Scientist: The target is a transposase IS200-like domain-containing protein from Pseudomonadota.

Target sequence: MPRSPRILLAHQPHHIVQRGHRQEAVFRIPSDYRAYLSDLYQQTSALGVAVHAWCLMPNHVHLLLTPGDDPRTISRVLQYLARRATVRWNARRRTTGSLWEARFKSRVVDEERYLLECCRYIELNPVRAGLARTPDGYPWSSCRERMGMAASRLLTFHPLYLAMGNSDEARREAYRLFLTECARPRLVDTH

Starting minibinder sequence: MTEAARKRRRELINKNIQLRQVVEMLEEKGREQGGLSPDDEEFKREMQEEIARNEREIEELLGQ

Backbone model:
């Protein structure tokens, strides 16, 4: 039985990926997406895990999460989400077995260097896959909440995002430019 | 059918599942808003054309 140590660090952002078995869909209808997001909200809130970005692709998920003092809460969140999604899928489709190819993959993100790039990578995923023309045109990513187009309150805005501008409008404009350019955005001192 | 063709066929089938979800989302948006914008209509048409191209390739690969 091969074992790869999974590195989980307290108070550090982690890029999480989990993929469906044989790259098959894990979400088919809008209620599949909403149920996953509801569980994500409930579990991250209960366990003190911050959500900085997310994207639900039809066959995989991307999350950017920061745990509190106990980094194992990331595992607890993801194990719960994977199990609940499997149960819902199997019940609706009358199937058995795991919906997911494997346990989630996790990588610590260098907060100072790559936090915003990771947000961009996650939120551009639907455009790169040809599922939307613009990031905010895809309903199942954090881009719509970040841009004020959705009422959800799943995101914790990271200090580096907040530093992009002195108002919601300024931050949104700076981030839109960042989504379309490869250059690092100019950060604004909010003190 | 070769292993490469089998893998490609599976990839196209899975892609079409994703593209059909996009078409369904656009159709629901149109029902909610009393129609689609011209840009959304063009995007929907592009997705449907890709679905059709992929279905044709899926059939061709099955014949190998």
């Amino acid at each position: 039985m091969p074992r790869s140590p999974r590195i989980l660090l307290a108070h550090q952002p982690h890029h999480i990926v989990q993929r469906g078995h044989r790259q098959e869909a894990v979400f088919r209808i809008p209620s599949d997406y909403r149920a996953y997001l509801s569980d994500l909200y409930q579990q991250t809130s209960a366990l003190g895990v911050a959500v900085h970005a997310w994207c639900l692709m039809p066959n995989h998920v991307h999350l950017l999460l920061t745990p509190g003092d106990d980094p194992r809460t990331i595992s607890r969140v993801l194990q719960y989400l994977a199990r609940r999604a499997t149960v819902r899928w199997n019940a609706r489709r009358r199937t058995t077995g795991s919906l997911w190819e494997a346990r989630f993959k996790s990588r610590v993100v260098d907060e100072e260097r790559y936090l915003l790039e990771c947000c961009r990578y996650i939120e551009l995923n639907p455009v790169r896959a040809g599922l939307a023309r613009t990031p905010d045109g895809y309903p199942w990513s954090s881009c719509r909440e970040r841009m004020g187009m959705a009422a959800s309150r799943l995101l914790t805005f990271h200090p580096l995002y907040l530093a992009m501008g002195n108002s919601d409008e300024a931050r949104r404009e700076a981030y839109r430019l960042f989504l379309t350019e490869c250059a690092r955005p100019r950060l604004v001192d909010t003190h | 059918m070769t292993e490469a063709a089998r893998k490609r066929r599976r990839e196209l089938i899975n892609k079409n599942i994703q593209l059909r979800q996009v078409v369904e989302m656009l159709e629901e948006k149109g029902r909610e808003q009393g129609g689609l914008s011209p840009d959304d209509e063009e995007f929907k048409r592009e997705m449907q054309e890709e679905i059709a191209r992929n279905e044709r390739e899926i059939e061709e690969l099955l014949g190998q």

Colleague: All the structures and binding outcomes here are computational predictions, and none has been measured.

Scientist: With the starting binder as our template, is the interaction likely to be reinforced by Q21->I?

Colleague: No, it is likely undermined, and badly. Q21, on the binder's first helix, hydrogen-bonds to the target's Y33 and the backbone of its F27, while resting against its R28 and P58. With isoleucine, the binder has no reliable predicted placement. That side chain cannot form hydrogen bonds, which probably explains the loss.

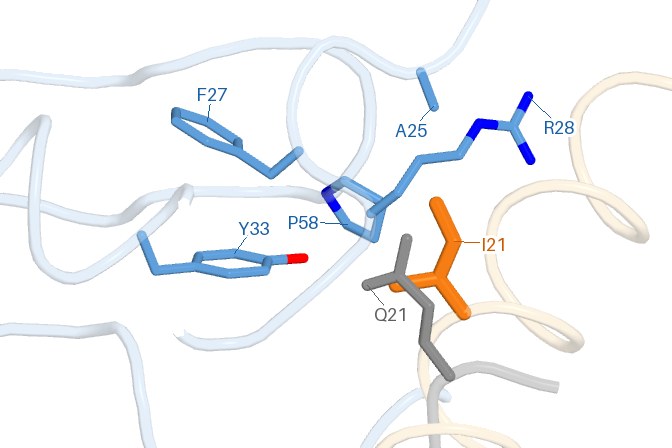
Q21->I is shown with the old side chain in gray, the new one in orange and target A25, F27, R28, Y33 and P58 in blue. In every panel, a dashed line is a polar contact in that particular model; the text goes by what most predictions agree on, which may be fewer bonds.

Scientist: Is the Q18->M + E32->R variant worse at binding than the template?

Colleague: Yes, it is predicted to be worse. Both positions are on the binder's first helix, where Q18 lies against target P58 and L131 and E32 makes no lasting contact. The variant's position on the target is uncertain. I suspect Q18->M because it is at the interface, but the two effects can't be separated.

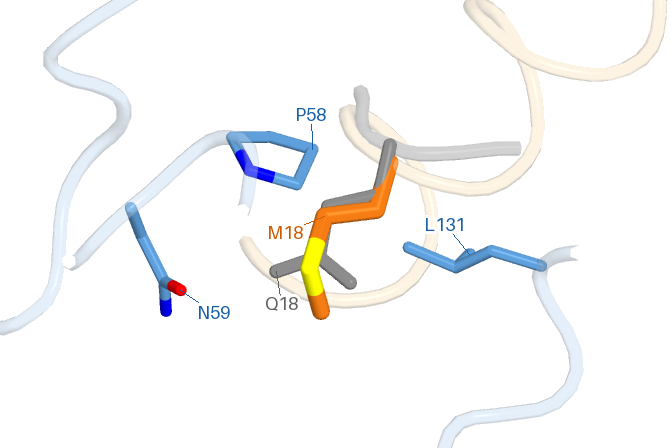
Q18->M is shown with target P58, N59 and L131.

Scientist: Is Q21->E + M47->R an upgrade?

Colleague: No, a predicted downgrade, with no dependable model of the complex. M47, on the binder's second helix, only grazes target G130. Glutamate keeps the shape of binder Q21 but adds a negative charge and loses the amide's hydrogen-bond donor. That could cost the bond to the target's F27 backbone, though either substitution may contribute.

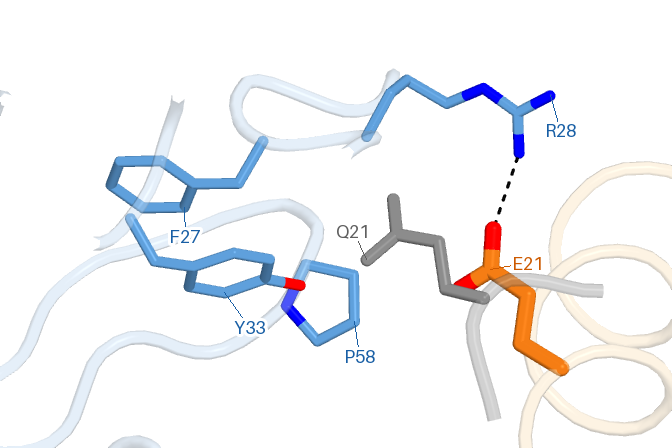
Q21->E is shown with target F27, R28, Y33 and P58.

Scientist: Does I17->E hurt binding?

Colleague: No, it is predicted to help. I17, on the binder's first helix, leans against target R28. Glutamate keeps that contact and adds a salt bridge. Arginine offers both a hydrocarbon stem and a positive tip, and glutamate seems to use both. This variant becomes the template.

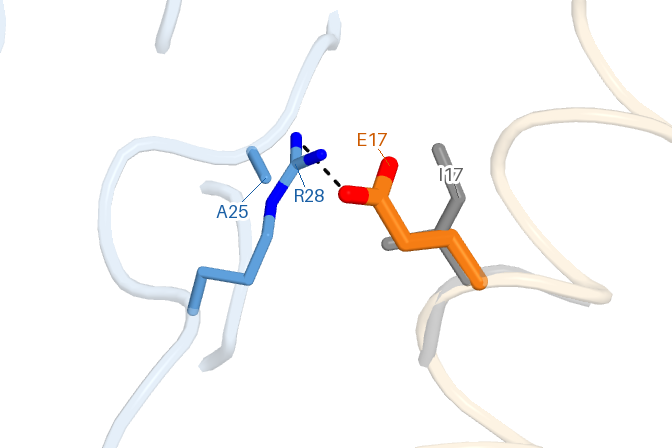
I17->E is shown with target A25 and R28.

Scientist: If Q18->L went into the binder, would the complex be more or less stable?

Colleague: Much less stable, by prediction. In this template Q18 sits against target P58, while the leucine variant finds no convincing fit. Leucine is similar in size but branched and nonpolar, so the site may need glutamine's shape or its polar end.

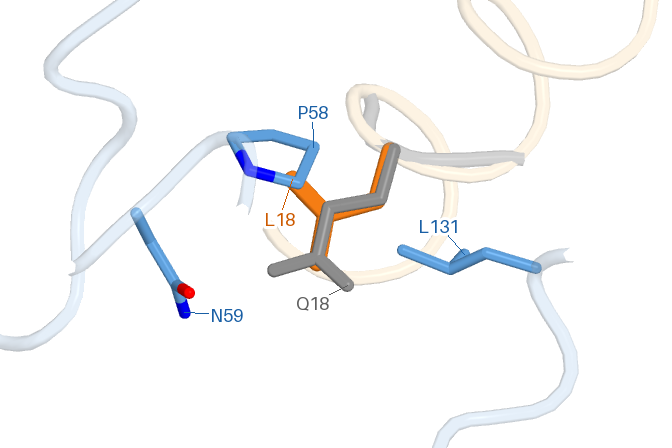
Q18->L is shown with target P58, N59 and L131.

Scientist: Does Q18->H strengthen or weaken the complex?

Colleague: It weakens the modelled complex greatly, leaving it too uncertain to say whether the contact with target P58 survives. Histidine can hydrogen-bond, so polarity alone appears insufficient. Its rigid ring may not fit where the slender, flexible glutamine does.

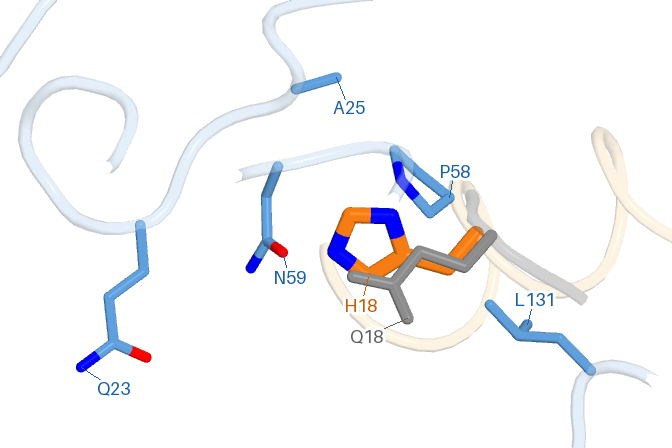
Q18->H is shown with target Q23, A25, P58, N59 and L131.

Scientist: Is the interaction likely to be reinforced by Q21->V?

Colleague: No, it is likely undermined severely, and no trustworthy arrangement emerges. Valine is shorter than glutamine and cannot replace its hydrogen bonds to target F27 and Y33. As with isoleucine, a greasy, branched side chain seems a poor exchange for those polar links.

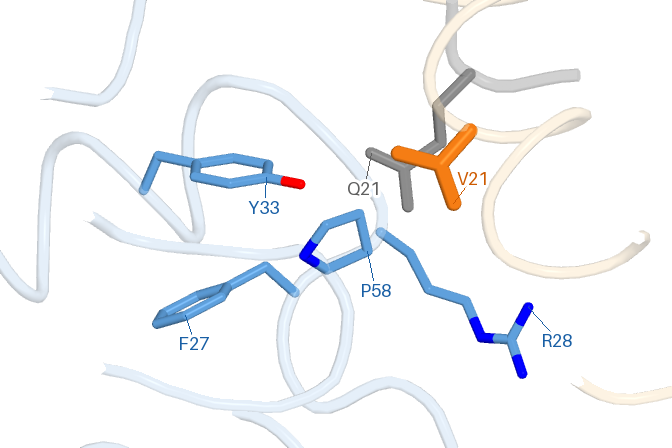
Q21->V is shown with target F27, R28, Y33 and P58.

Scientist: Is the L19->I variant worse at binding than the template?

Colleague: No, they're predicted to be comparable. L19, on the binder's first helix, only brushes target G130 and L131, and isoleucine makes no consistent contact. Elsewhere, the salt bridge to target R28 passes from binder E17 to binder E24, and binder N14 loses contact with the target's own E24. These shifts may roughly cancel. The template keeps L19.

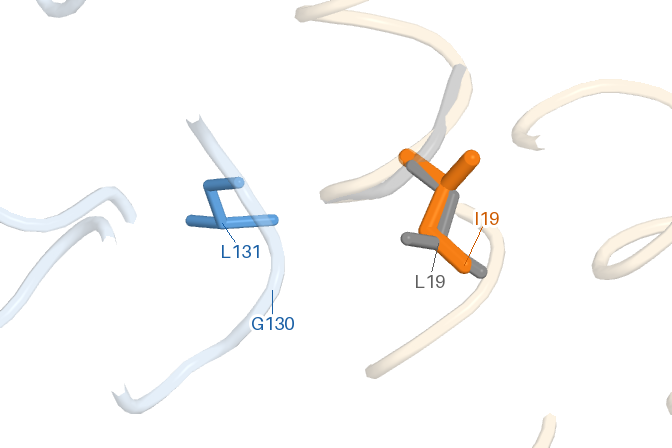
L19->I is shown with target G130 and L131.

Scientist: Is E17->Y an upgrade?

Colleague: No, a large predicted downgrade. Binder E17 lies along target R28 and pairs with its charge, whereas the tyrosine variant can't be placed with confidence. Losing the charge is probably only part of it, since the starting binder is placed on the target with neutral isoleucine there. The bulky ring may also be hard to accommodate.

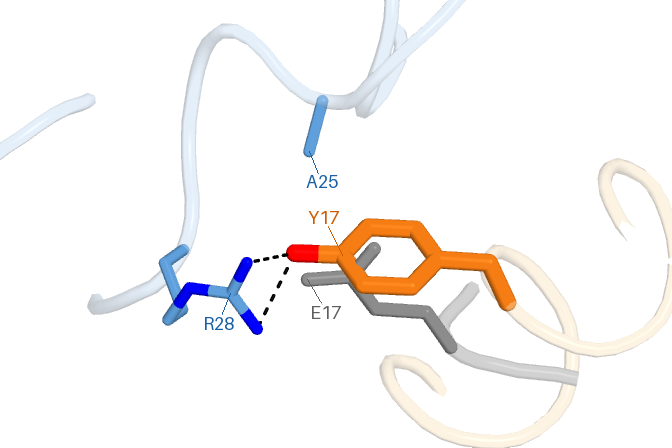
E17->Y is shown with target A25 and R28.

Scientist: Does V22->A hurt binding?

Colleague: No, it is predicted to help a great deal. V22, on the binder's first helix, rests on target L131, and alanine keeps that contact despite being smaller. Binder M25 also gains a contact with target Y138. Trimming the branched side chain may let the helix settle more snugly, and alanine generally favors helices more than valine does. The template now carries E17 and A22.

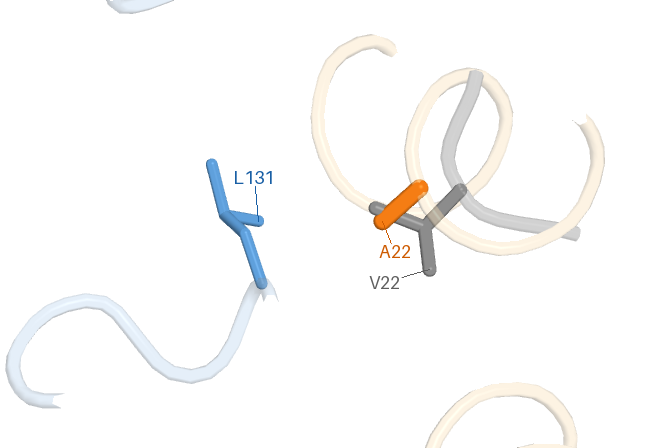
V22->A is shown with target L131.

Scientist: With E42->D, would the complex be more or less stable?

Colleague: About equally stable, as computed. This position on the binder's second helix only skims target R133 with either residue. The charge is preserved and the contact marginal, so length probably matters little. E42 stays.

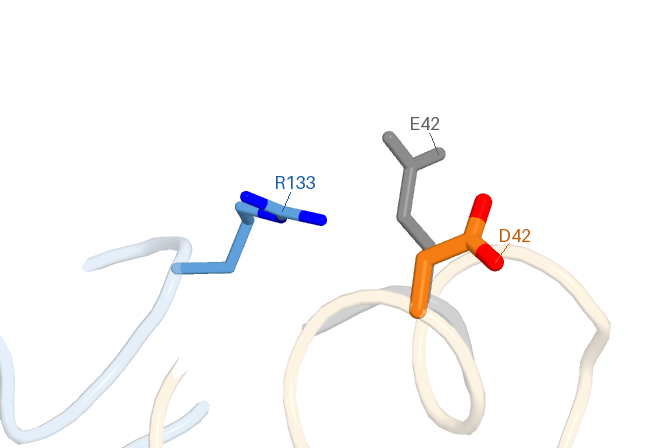
E42->D is shown with target R133.

Scientist: Does Q18->F + M47->F strengthen or weaken the complex?

Colleague: It is expected to weaken it sharply. In the template, Q18 nestles against target P58 and L131, and M47 just reaches target G130. The variant has no well-defined binding mode. A large ring at binder position 18 is a plausible cause, given leucine and histidine there, but M47->F may share the blame.

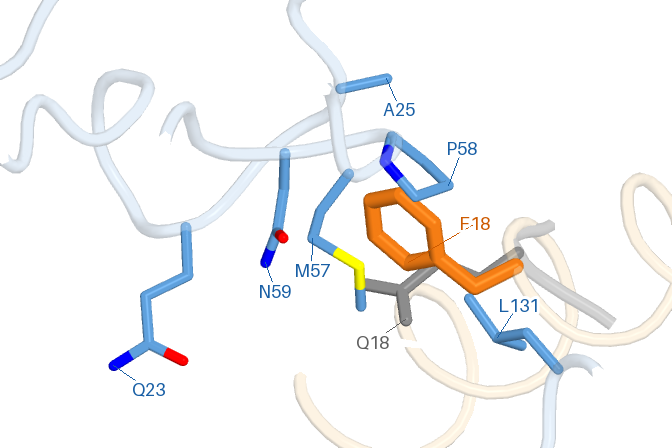
Q18->F is shown with the variant laid onto the template's pose, beside target Q23, A25, M57, P58, N59 and L131.

Scientist: Is the interaction likely to be reinforced by E17->D?

Colleague: No, it is likely left about as is. Both acids form the salt bridge with target R28, which suggests that charge matters more here than exact reach. The template retains E17.

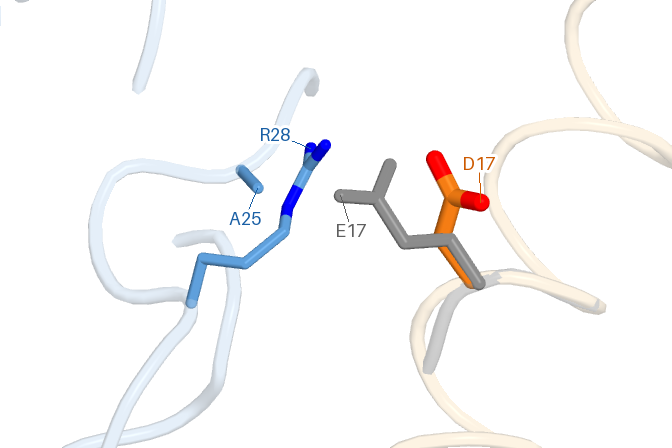
E17->D is shown with target A25 and R28.

Scientist: Is the variant with Q21->E alone worse at binding than the template?

Colleague: Yes, far worse in the prediction. Glutamate keeps the hydrogen bond to target Y33 but loses the one to the target's F27 backbone, along with the packing against its R28 and P58. Glutamine can both donate and accept hydrogen bonds, while charged glutamate only accepts. A need for a donor would fit the isoleucine and valine results too.

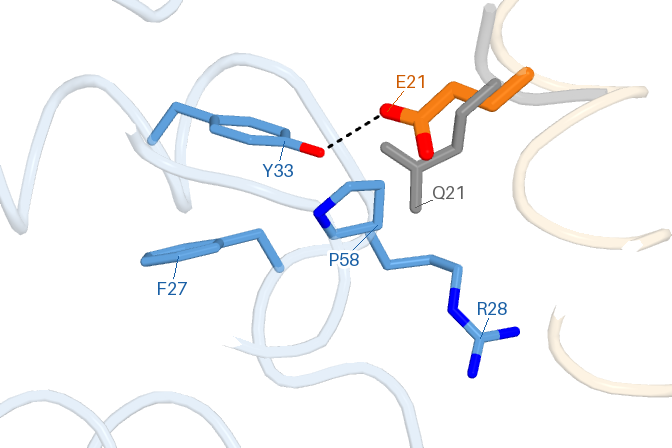
Q21->E is shown with target F27, R28, Y33 and P58.

Scientist: Is K15->R + M47->R an upgrade?

Colleague: Yes, a predicted upgrade. On the binder's first helix, R15 hydrogen-bonds to the backbone of target A129, just as lysine does. On the second, R47 meets target G130 as lightly as methionine does. These local contacts don't explain the gain.

The differences lie elsewhere. Target R133 trades its salt bridge with binder E46 for one with binder D40, and picks up a contact with binder D39. Binder F43 gains target G130, while binder M25 loses a contact with target W140. The second helix may sit better against this loop, but neither substitution can be credited alone. Both go into the template.

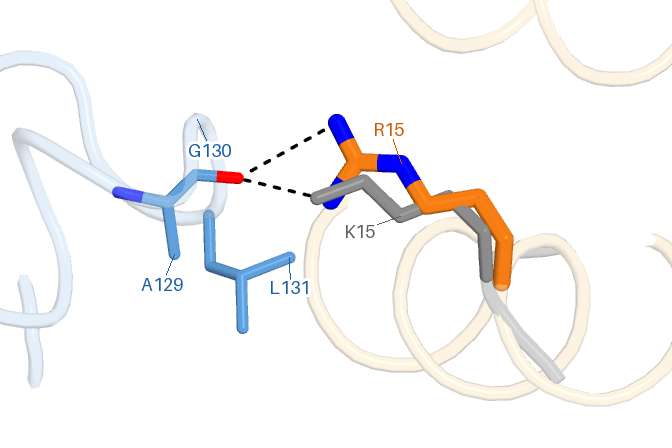
K15->R is shown with target A129, G130 and L131.

Scientist: Which design ranks best overall?

Colleague: The one carrying K15->R + I17->E + V22->A + M47->R, which is predicted to bind far better than the start, with a confidently modelled interface.

Its sequence is: MTEAARKRRRELINRNEQLRQAVEMLEEKGREQGGLSPDDEEFKRERQEEIARNEREIEELLGQ

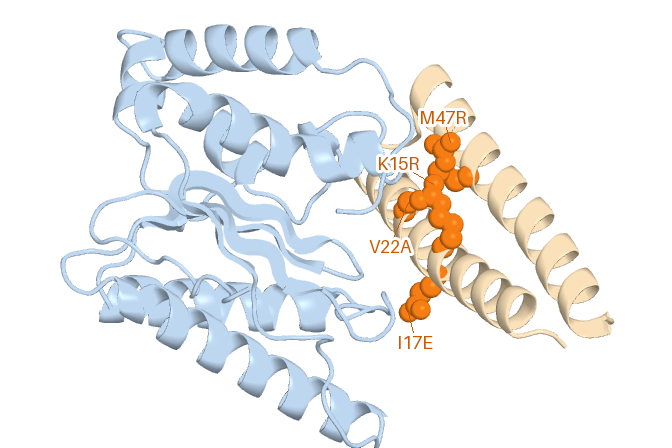
The whole final complex is shown with the target in pale blue, the binder in pale orange and the side chains that differ from the start as orange spheres.

Scientist: So what does this target want from a binder?

Colleague: The predictions favor a helix laid against a site made mostly of loops, with glutamine at binder positions 18 and 21. Q21 hydrogen-bonds to target F27 and Y33, and Q18 fits against target P58 and L131. They also favor an acid of either length at binder position 17, facing target R28, and a small alanine at 22 against target L131.

Around that core, binder R15 bonds to the backbone of target A129, binder M25 covers target Y138 and P139, and binder F43 lies along the target loop from G130 to R133, with binder D40 pairing with that arginine. Of these supporting positions only 15 is varied, and its arginine is favored jointly with the one at binder position 47.

Conservative substitutions at binder positions 19 and 42 make little predicted difference. The predictions argue against branched nonpolar residues or glutamate at 21, leucine or rings at 18, and tyrosine at 17.